# Fitting a nanobody around a phenylalanine in a YqcC-like protein

A phenylalanine sits on a loop of the target, with a methionine and a glutamate elsewhere in the same site. The target is a YqcC-like domain-containing protein from Paraglaciecola, possibly just one domain of it, and the binder is a nanobody. Every structure and outcome here is a prediction, with no binding measurements behind it.

Target sequence: MIMTRSHKEVEILILKLEQSLREAMLWSSFAPSVEALQSKLPFALDTMLFEQWLQFVFIPKMTEIVNTQGILPQNMHLLPMAEQCFGAADNQSAHMQVIKQIDLIFAIS

Starting nanobody: QVQLVESGGGLVQAGGSLRLSCAASGFTFRIYTAHWYRQAPGKEREWVAAINIDTGETHYADSVKGRFTISRDNAKNTVYLQMNSLKPEDTAVYYCNVRAVSDGGIFASYWGQGTQVTVSA

Predicted complex (target, then binder):
Amino acid sequence: MIMTRSHKEVEILILKLEQSLREAMLWSSFAPSVEALQSKLPFALDTMLFEQWLQFVFIPKMTEIVNTQGILPQNMHLLPMAEQCFGAADNQSAHMQVIKQIDLIFAIS
Amino acid sequence: QVQLVESGGGLVQAGGSLRLSCAASGFTFRIYTAHWYRQAPGKEREWVAAINIDTGETHYADSVKGRFTISRDNAKNTVYLQMNSLKPEDTAVYYCNVRAVSDGGIFASYWGQGTQVTVSA
């Protein structure tokens, strides 16, 4: 099966991602500093947790791309980091299922 | 400086109850959520429950809903896990995990050393 990604499908998935993070108590009312957001490491691993990177870096960036009809990224693999940070046995949780769906869409390019 | 100490584990018969405690000390960071995880021998670590420290809102894994209750006592800087109707499948090392943010906007998580819970048939 060949799946194509579109800006509409990405928009639906990032909305589901936000909702699922909120339900799992992984959504923060505290923002990283400007300095923390300038991290050069993958997933900003030196300055924030994976869920903060999702909330404050990934979702805003994908939202901007959707709103501007910009070029969607390639070679994105979120699930390995999510399994390391949230536990692999948490595969039945909504946020893990959404992350799996995101990786599935971006794995077909 | 940051220390999380779990206690309250032990051996209990199926159908019994235990209350785990996680006492936090030495924090200069703002703790905003706390979590319990567990890891059975030969299995991967799994998430169990979470609480928002400020609001008291809670969330649970499906496998423990209705049997486990997470709570906090902010005056004692302590989080609890009340475990009722215990099953042999609940046998694991239970870990406390907190998520904190510094005044400088840097996020980190901290883990305790774990406390063993063993549920016999």
């Amino acid at each position: 099966m060949i799946m194509t990604r579109s800006h509409k499908e990405v928009e639906i998935l990032i909305l589901k991602l936000e909702q699922s993070l909120r339900e799992a108590m992984l959504w923060s009312s505290f923002a990283p500093s400007v300095e923390a957001l300038q991290s050069k490491l993958p997933f900003a691993l030196d300055t924030m947790l994976f869920e903060q990177w999702l909330q404050f870096v990934f979702i805003p960036k994908m939202t901007e791309i959707v709103n501007t009809q910009g070029i969607l990224p390639q070679n994105m693999h979120l699930l390995p980091m999510a399994e390391q940070c949230f536990g692999a046995a948490d595969n039945q949780s909504a946020h893990m299922q959404v992350i799996k769906q995101i990786d599935l869409i971006f794995a077909i390019s | 400086q940051v220390q999380l100490v779990e206690s309250g584990g032990g051996l209990v018969q199926a159908g019994g109850s235990l209350r785990l405690s996680c006492a936090a000390s030495g924090f200069t960071f703002r703790i905003y959520t706390a979590h319990w995880y567990r890891q059975a021998p030969g299995k991967e670590r799994e998430w169990v429950a979470a609480i928002n420290i400020d609001t008291g809102e809670t969330h649970y894994a499906d496998s423990v809903k209705g049997r486990f209750t997470i709570s906090r006592d902010n005056a004692k800087n302590t989080v609890y896990l009340q475990m009722n109707s215990l099953k042999p499948e609940d046998t694991a090392v239970y870990y406390c995990n907190v998520r904190a943010v510094s005044d400088g906007g840097i996020f980190a998580s901290y883990w305790g050393q774990g406390t063993q819970v063993t549920v016999s048939a």

Numbering runs sequentially along each chain, without an antibody scheme. The phenylalanine is the target's F30, approached by the nanobody's CDR1 and CDR3 loops. CDR2 lies over the target's M25, and CDR3 also reaches its L49 and E51. Each step edits the baseline, meaning the best design so far, and is compared with it.

## Around the target's F30 and E51

What does Y32W/R99K/F107L do? The binder's Y32 rests on the target's F30 and hydrogen-bonds to Q52, R99 touches L26 and L49 while forming a salt bridge with E51, and F107 nestles among F30, A31, P32, M48, L49 and Q52. The modelled interface deteriorates sharply, and no reliable pose emerges. Each edit keeps the broad chemical class but changes shape, which may matter here, though none can be singled out.

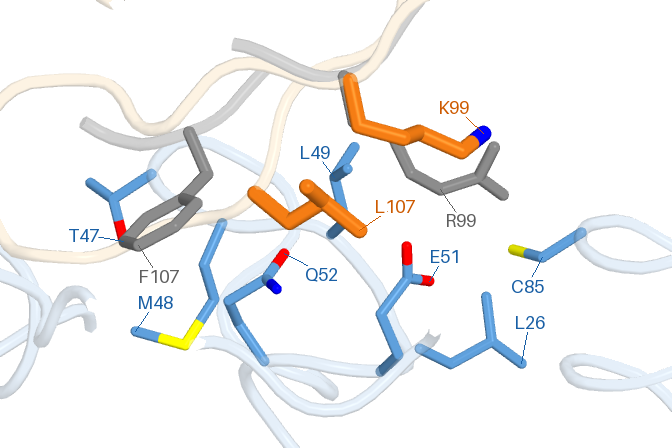
F107L and R99K overlaid on the baseline pose near the target's L49, E51 and Q52, with old side chains gray, new ones orange and target residues blue. Only one of the repeated predictions is pictured each time, with dashes for its possible hydrogen bonds; the text follows the consensus of the predictions, so the two can differ.

How about A108F, at a CDR3 alanine that only grazes the target's L49? The edit is predicted to be neutral and is not kept. The phenylalanine also just grazes L49, so the ring apparently finds little to bury itself against.

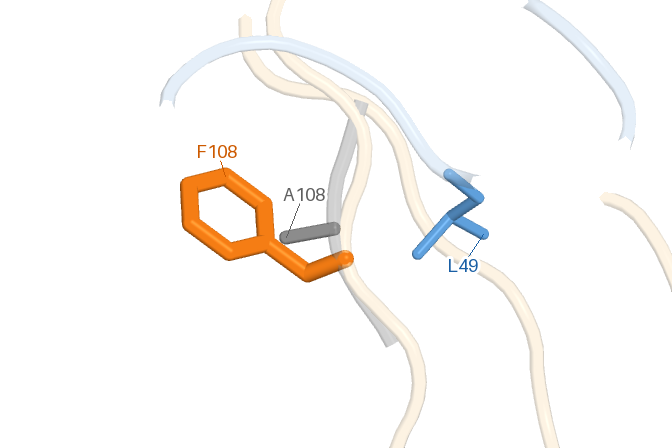
A108F beside the target's L49.

Can R99H stand in for the arginine that pairs with the target's E51 and touches L26 and L49? It is predicted to weaken binding, and the pose becomes uncertain. Histidine is shorter and mostly uncharged at neutral pH, so it is probably a poor partner for the glutamate.

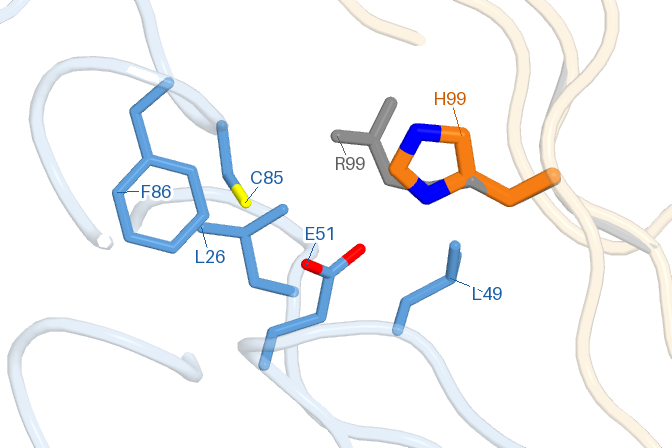
R99H with the target's L26, L49 and E51.

What happens with Y32F/R99V/G105A? Y32 and R99 hold the polar links to the target's Q52 and E51, while G105 in CDR3 skims P32, S33, A36 and T47. This set is expected to hurt badly, and it yields no dependable pose. Valine cannot form a salt bridge, a plausible cause, but the lost hydroxyl and the added methyl are not tested separately.

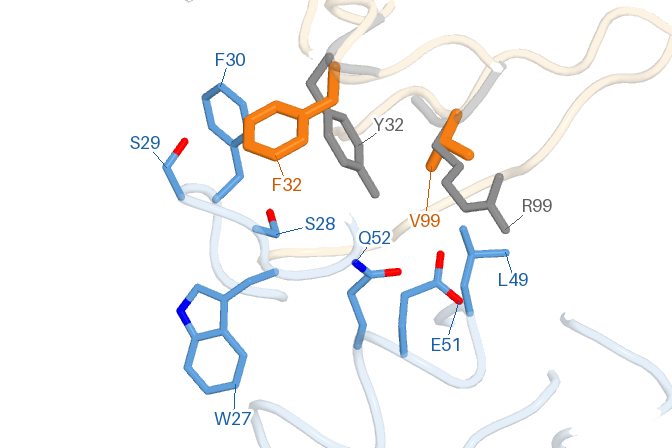
Y32F and R99V overlaid on the baseline pose near the target's F30, E51 and Q52.

And Y32M/A50W/V101H? The binder's Y32 and V101 both lean on the target's F30, and A50 in CDR2 lies against M25. The combination is predicted to diminish binding greatly, leaving the nanobody without a clear placement. Larger rings at positions 50 and 101 may crowd surfaces already in contact. The starting design is still the baseline.

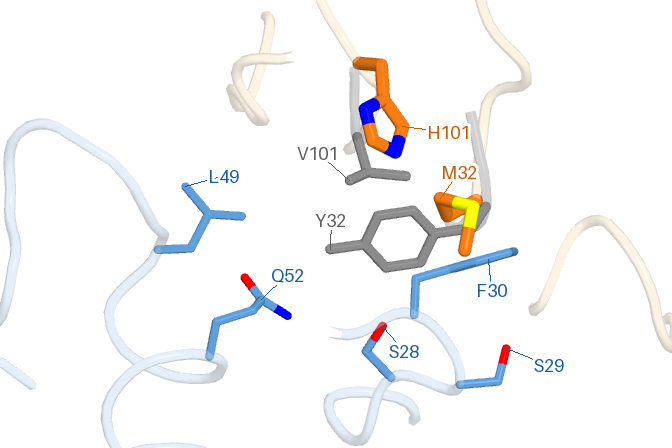
Y32M and V101H overlaid on the baseline pose near the target's F30, L49 and Q52.

## The CDR3 tip and the target's S33 to T47

What comes of I106Y, where a CDR3 isoleucine touches the target's T47? The modelled interface improves greatly, and this design becomes the baseline. The tyrosine keeps T47 and extends to A36, on a target helix. Its longer, flat side chain probably covers a patch that isoleucine cannot span. The gain comes even though the binder's N52 loosens from M25 and its V101 from F30.

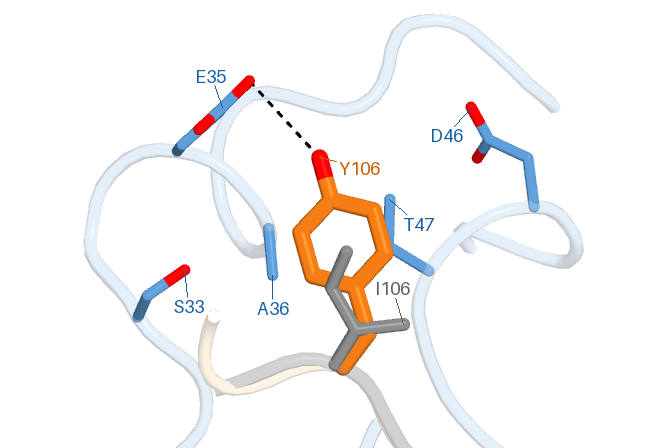
I106Y with the target's S33, E35, A36, D46 and T47.

How does H59N/G105S/F107L fare? In this baseline, H59 in CDR2 touches the target's M25 and G105 makes a backbone hydrogen bond with S33. F107 occupies its niche beside F30 and bonds to T47, backbone to backbone.

The set is predicted to be strongly deleterious. N59 trades M25 for a hydrogen bond to the backbone of E23. L107 retains F30, L49 and Q52 but loses A31, P32, M48 and the T47 bond. Both S105 and its neighbour G104 lose their bonds to S33, and the binder's R30 and Y32 lose their links to F30 and Q52 respectively. New contacts from H35 to M25 and V101 to F30 do not compensate. The CDR3 tip seems to have come unseated, though the responsible edit is unclear.

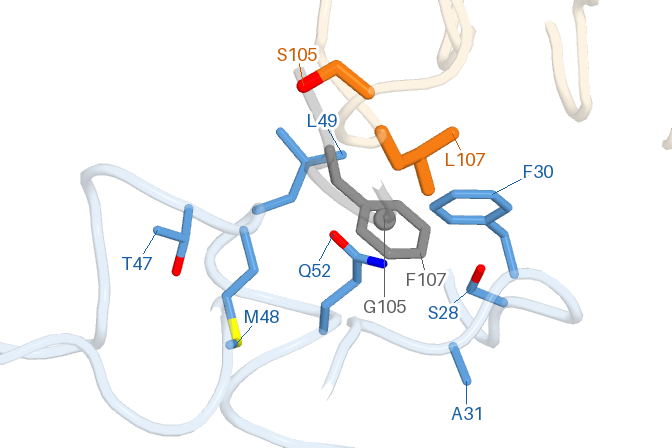
F107L and G105S near the target's F30, T47, M48, L49 and Q52.

Where does Y32K/T33Y/Y106F lead? Y32 contacts the target's F30 and Q52, T33 in CDR1 brushes M25, and Y106 covers A36 and T47. Predicted binding weakens drastically, and no trustworthy pose remains. A charge beside F30 or extra bulk near M25 could be at fault, so this does not establish whether Y106 needs its hydroxyl.

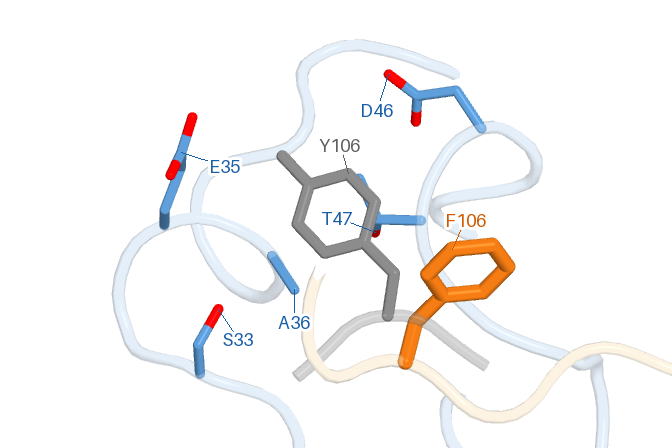
Y106F overlaid on the baseline pose near the target's A36 and T47.

## CDR2 and the base of CDR3

Does T58A matter, at a CDR2 threonine with no consistent target contact? The modelled interface is essentially unchanged, and the baseline stays. Alanine makes no steady contact either, which likely explains the indifference. The binder's V101 returns to F30 without an evident benefit.

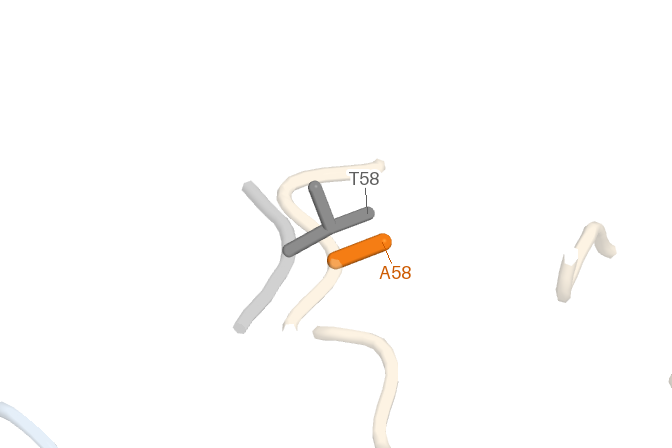
T58A, with no target residue close enough to draw.

What about V101P, at a CDR3 valine that only brushes the target's F30 in the baseline? It is predicted to weaken binding severely, and the model settles on no convincing pose. So light a contact hardly explains the result. More likely, proline's restricted backbone and missing amide hydrogen disturb the loop.

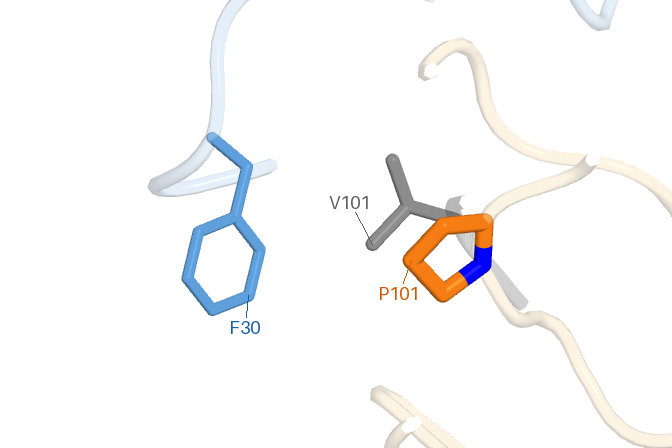
V101P overlaid on the baseline pose beside the target's F30.

How does R99H behave with Y106 present, where the arginine touches the target's L49 and pairs with E51? The modelled interface deteriorates steeply. H99 still touches L49 and hydrogen-bonds to E51, and the framework's E44 gains a bond to the backbone of the target's A89. The salt bridge is gone, however, suggesting that a neutral hydrogen bond cannot replace the charge pair.

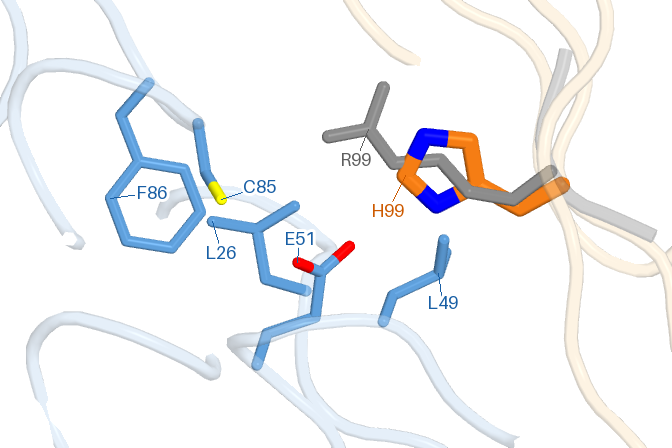
R99H near the target's L49 and E51.

## CDR1 and the target's M25

What does R30M change, given that this CDR1 arginine lies against the target's F30? It is expected to make little difference and is not carried forward. Methionine keeps the contact, so the ring probably uses arginine's hydrocarbon stretch more than its charge.

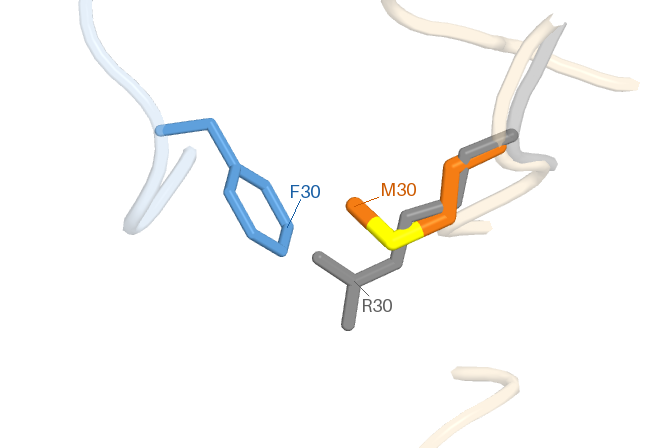
The binder's R30M against the target's F30.

What follows from R30L/A50M/E57V? R30 touches the target's F30, while in CDR2, A50 sits against M25 and E57 skims it. These edits are predicted to be highly deleterious, with no credible pose. As in the set containing A50W, a larger residue at position 50 may leave M25 too little room, but neither step isolates that effect.

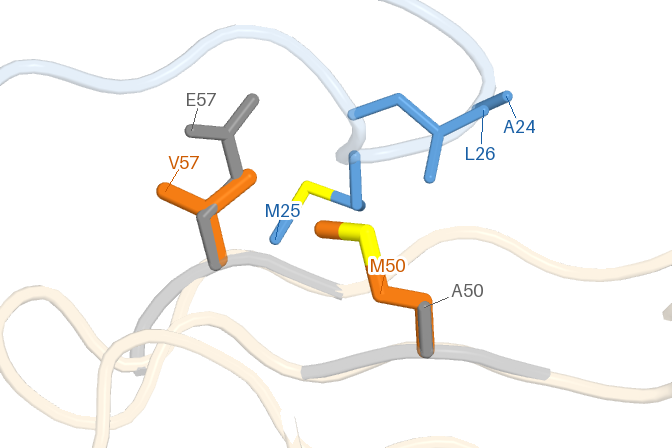
A50M and E57V overlaid on the baseline pose near the target's A24, M25 and L26.

Does E57D alone, shortening the glutamate that skims the target's M25, have an effect? The predicted effect is neutral, so E57 stays. Aspartate sits more fully against M25, and V101 regains F30. Extra contact evidently need not mean a better design.

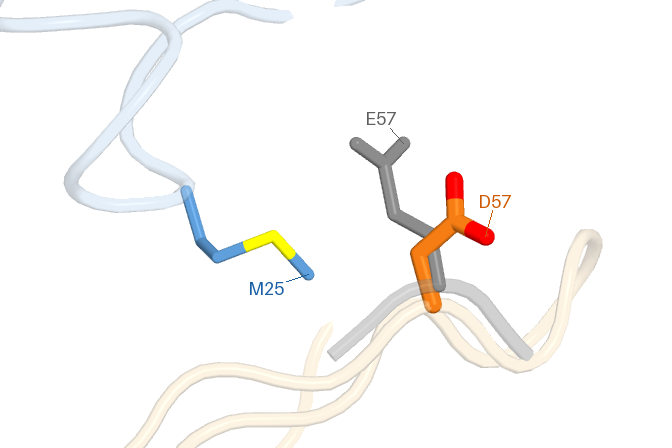
E57D beside the target's M25.

## The CDR loops around F30 and L49

What if A108G removes the methyl group that grazes the target's L49? The edit is expected to hurt. Glycine still grazes L49, while R99 picks up L26 and V101 picks up F30, so the contacts do not explain the loss. Since phenylalanine is tolerated here, glycine's flexibility may be the problem, loosening the backbone next to F107.

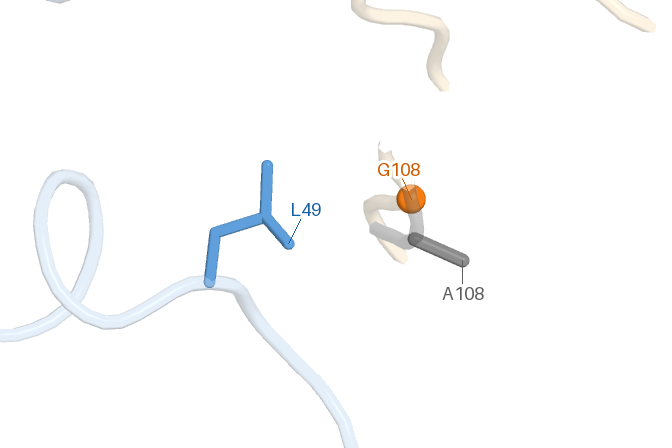
A108G beside the target's L49.

How does the niche formed by the target's F30, A31, P32, M48, L49 and Q52 respond to F107R? The edit is predicted to diminish binding dramatically, and no pose can be assigned with confidence. Arginine replaces a flat, nonpolar ring with a flexible charged chain, which is probably costly in these largely hydrophobic surroundings.

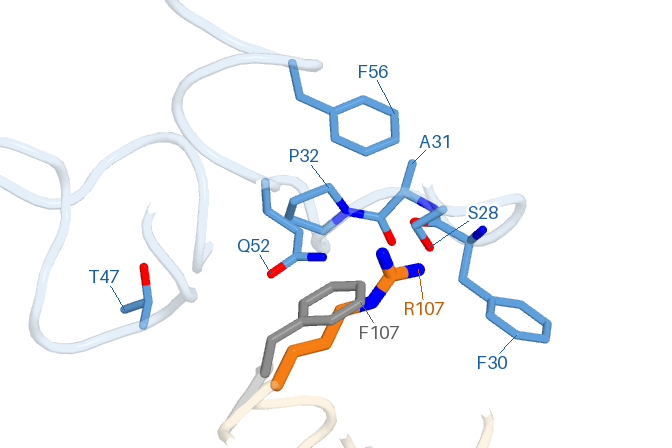
F107R overlaid on the baseline pose among the target's F30, A31, P32, T47 and Q52.

What is the result of R30H/Y32M/T58A? The binder's R30 and Y32 both touch the target's F30, Y32 also hydrogen-bonds to Q52, and T58 has no steady partner. The set is predicted to strengthen binding and becomes the baseline.

H30 and M32 both stay on F30, and A58 lightly touches M25. R99 regains L26, and V101 regains F30. The Q52 hydrogen bond is lost, so it is dispensable in this setting. T58A is neutral alone, which hints that the CDR1 pair fits the ring better, but neither of those edits is isolated.

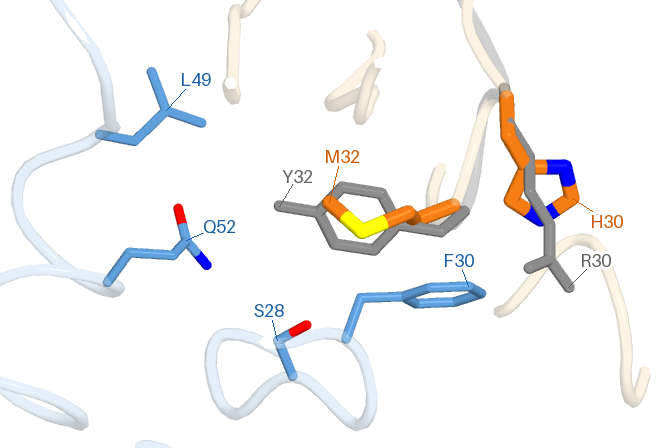
Y32M and R30H near the target's F30, L49 and Q52.

What does I51V/V101A/Y106P bring? I51 in CDR2 brushes the target's M25, V101 leans on F30, and Y106 covers A36 and T47. The modelled interface deteriorates badly, and the pose is unresolved. Proline removes the tyrosine ring and constrains the loop, a likely contributor, although the other edits also trim side chains near the target.

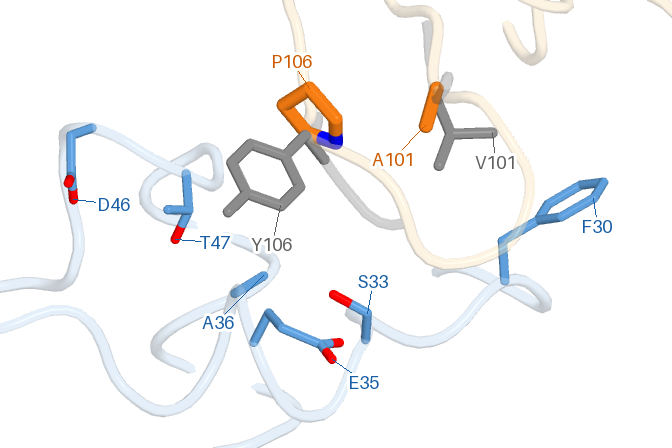
Y106P and V101A overlaid on the baseline pose near the target's F30, A36 and T47.

## What the target wants

The best design carries R30H/Y32M/T58A/I106Y. It is predicted to bind far more strongly than the start, with moderate confidence in the modelled interface.

Final nanobody: QVQLVESGGGLVQAGGSLRLSCAASGFTFHIMTAHWYRQAPGKEREWVAAINIDTGEAHYADSVKGRFTISRDNAKNTVYLQMNSLKPEDTAVYYCNVRAVSDGGYFASYWGQGTQVTVSA

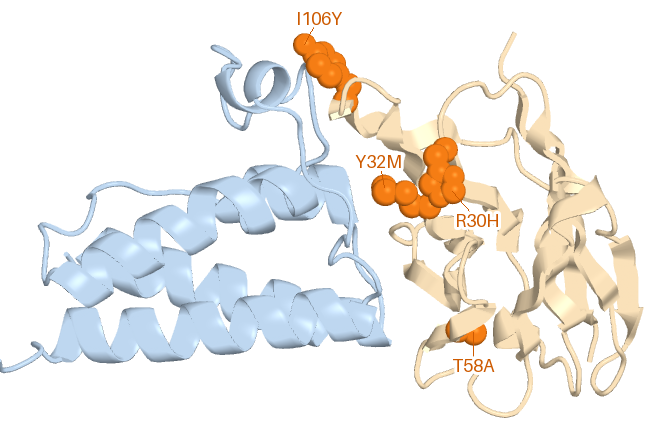
The whole final complex, with the target pale blue, the binder pale orange and side chains that differ from the start as orange spheres.

The predictions favor an interface carried by CDR3. They favor arginine at the binder's position 99 to pair with the target's E51, tyrosine at 106 to span A36 and T47, and phenylalanine at 107 for the niche between F30 and L49. The backbones of G104 and G105 bond to the target's S33, and that of F107 bonds to T47.

Around the target's F30, the predictions favor side chains that can lie against a ring, with H30, M32 and V101 the best combination tried. Over M25, they tentatively favor keeping a small residue at the binder's position 50, alongside N52 and H59, while positions 57 and 58 tolerate modest edits.

The predictions argue against giving up the charge at 99, putting a charge at 107, or placing proline at 101 or glycine at 108, where the shape of CDR3 seems to matter more than direct contact.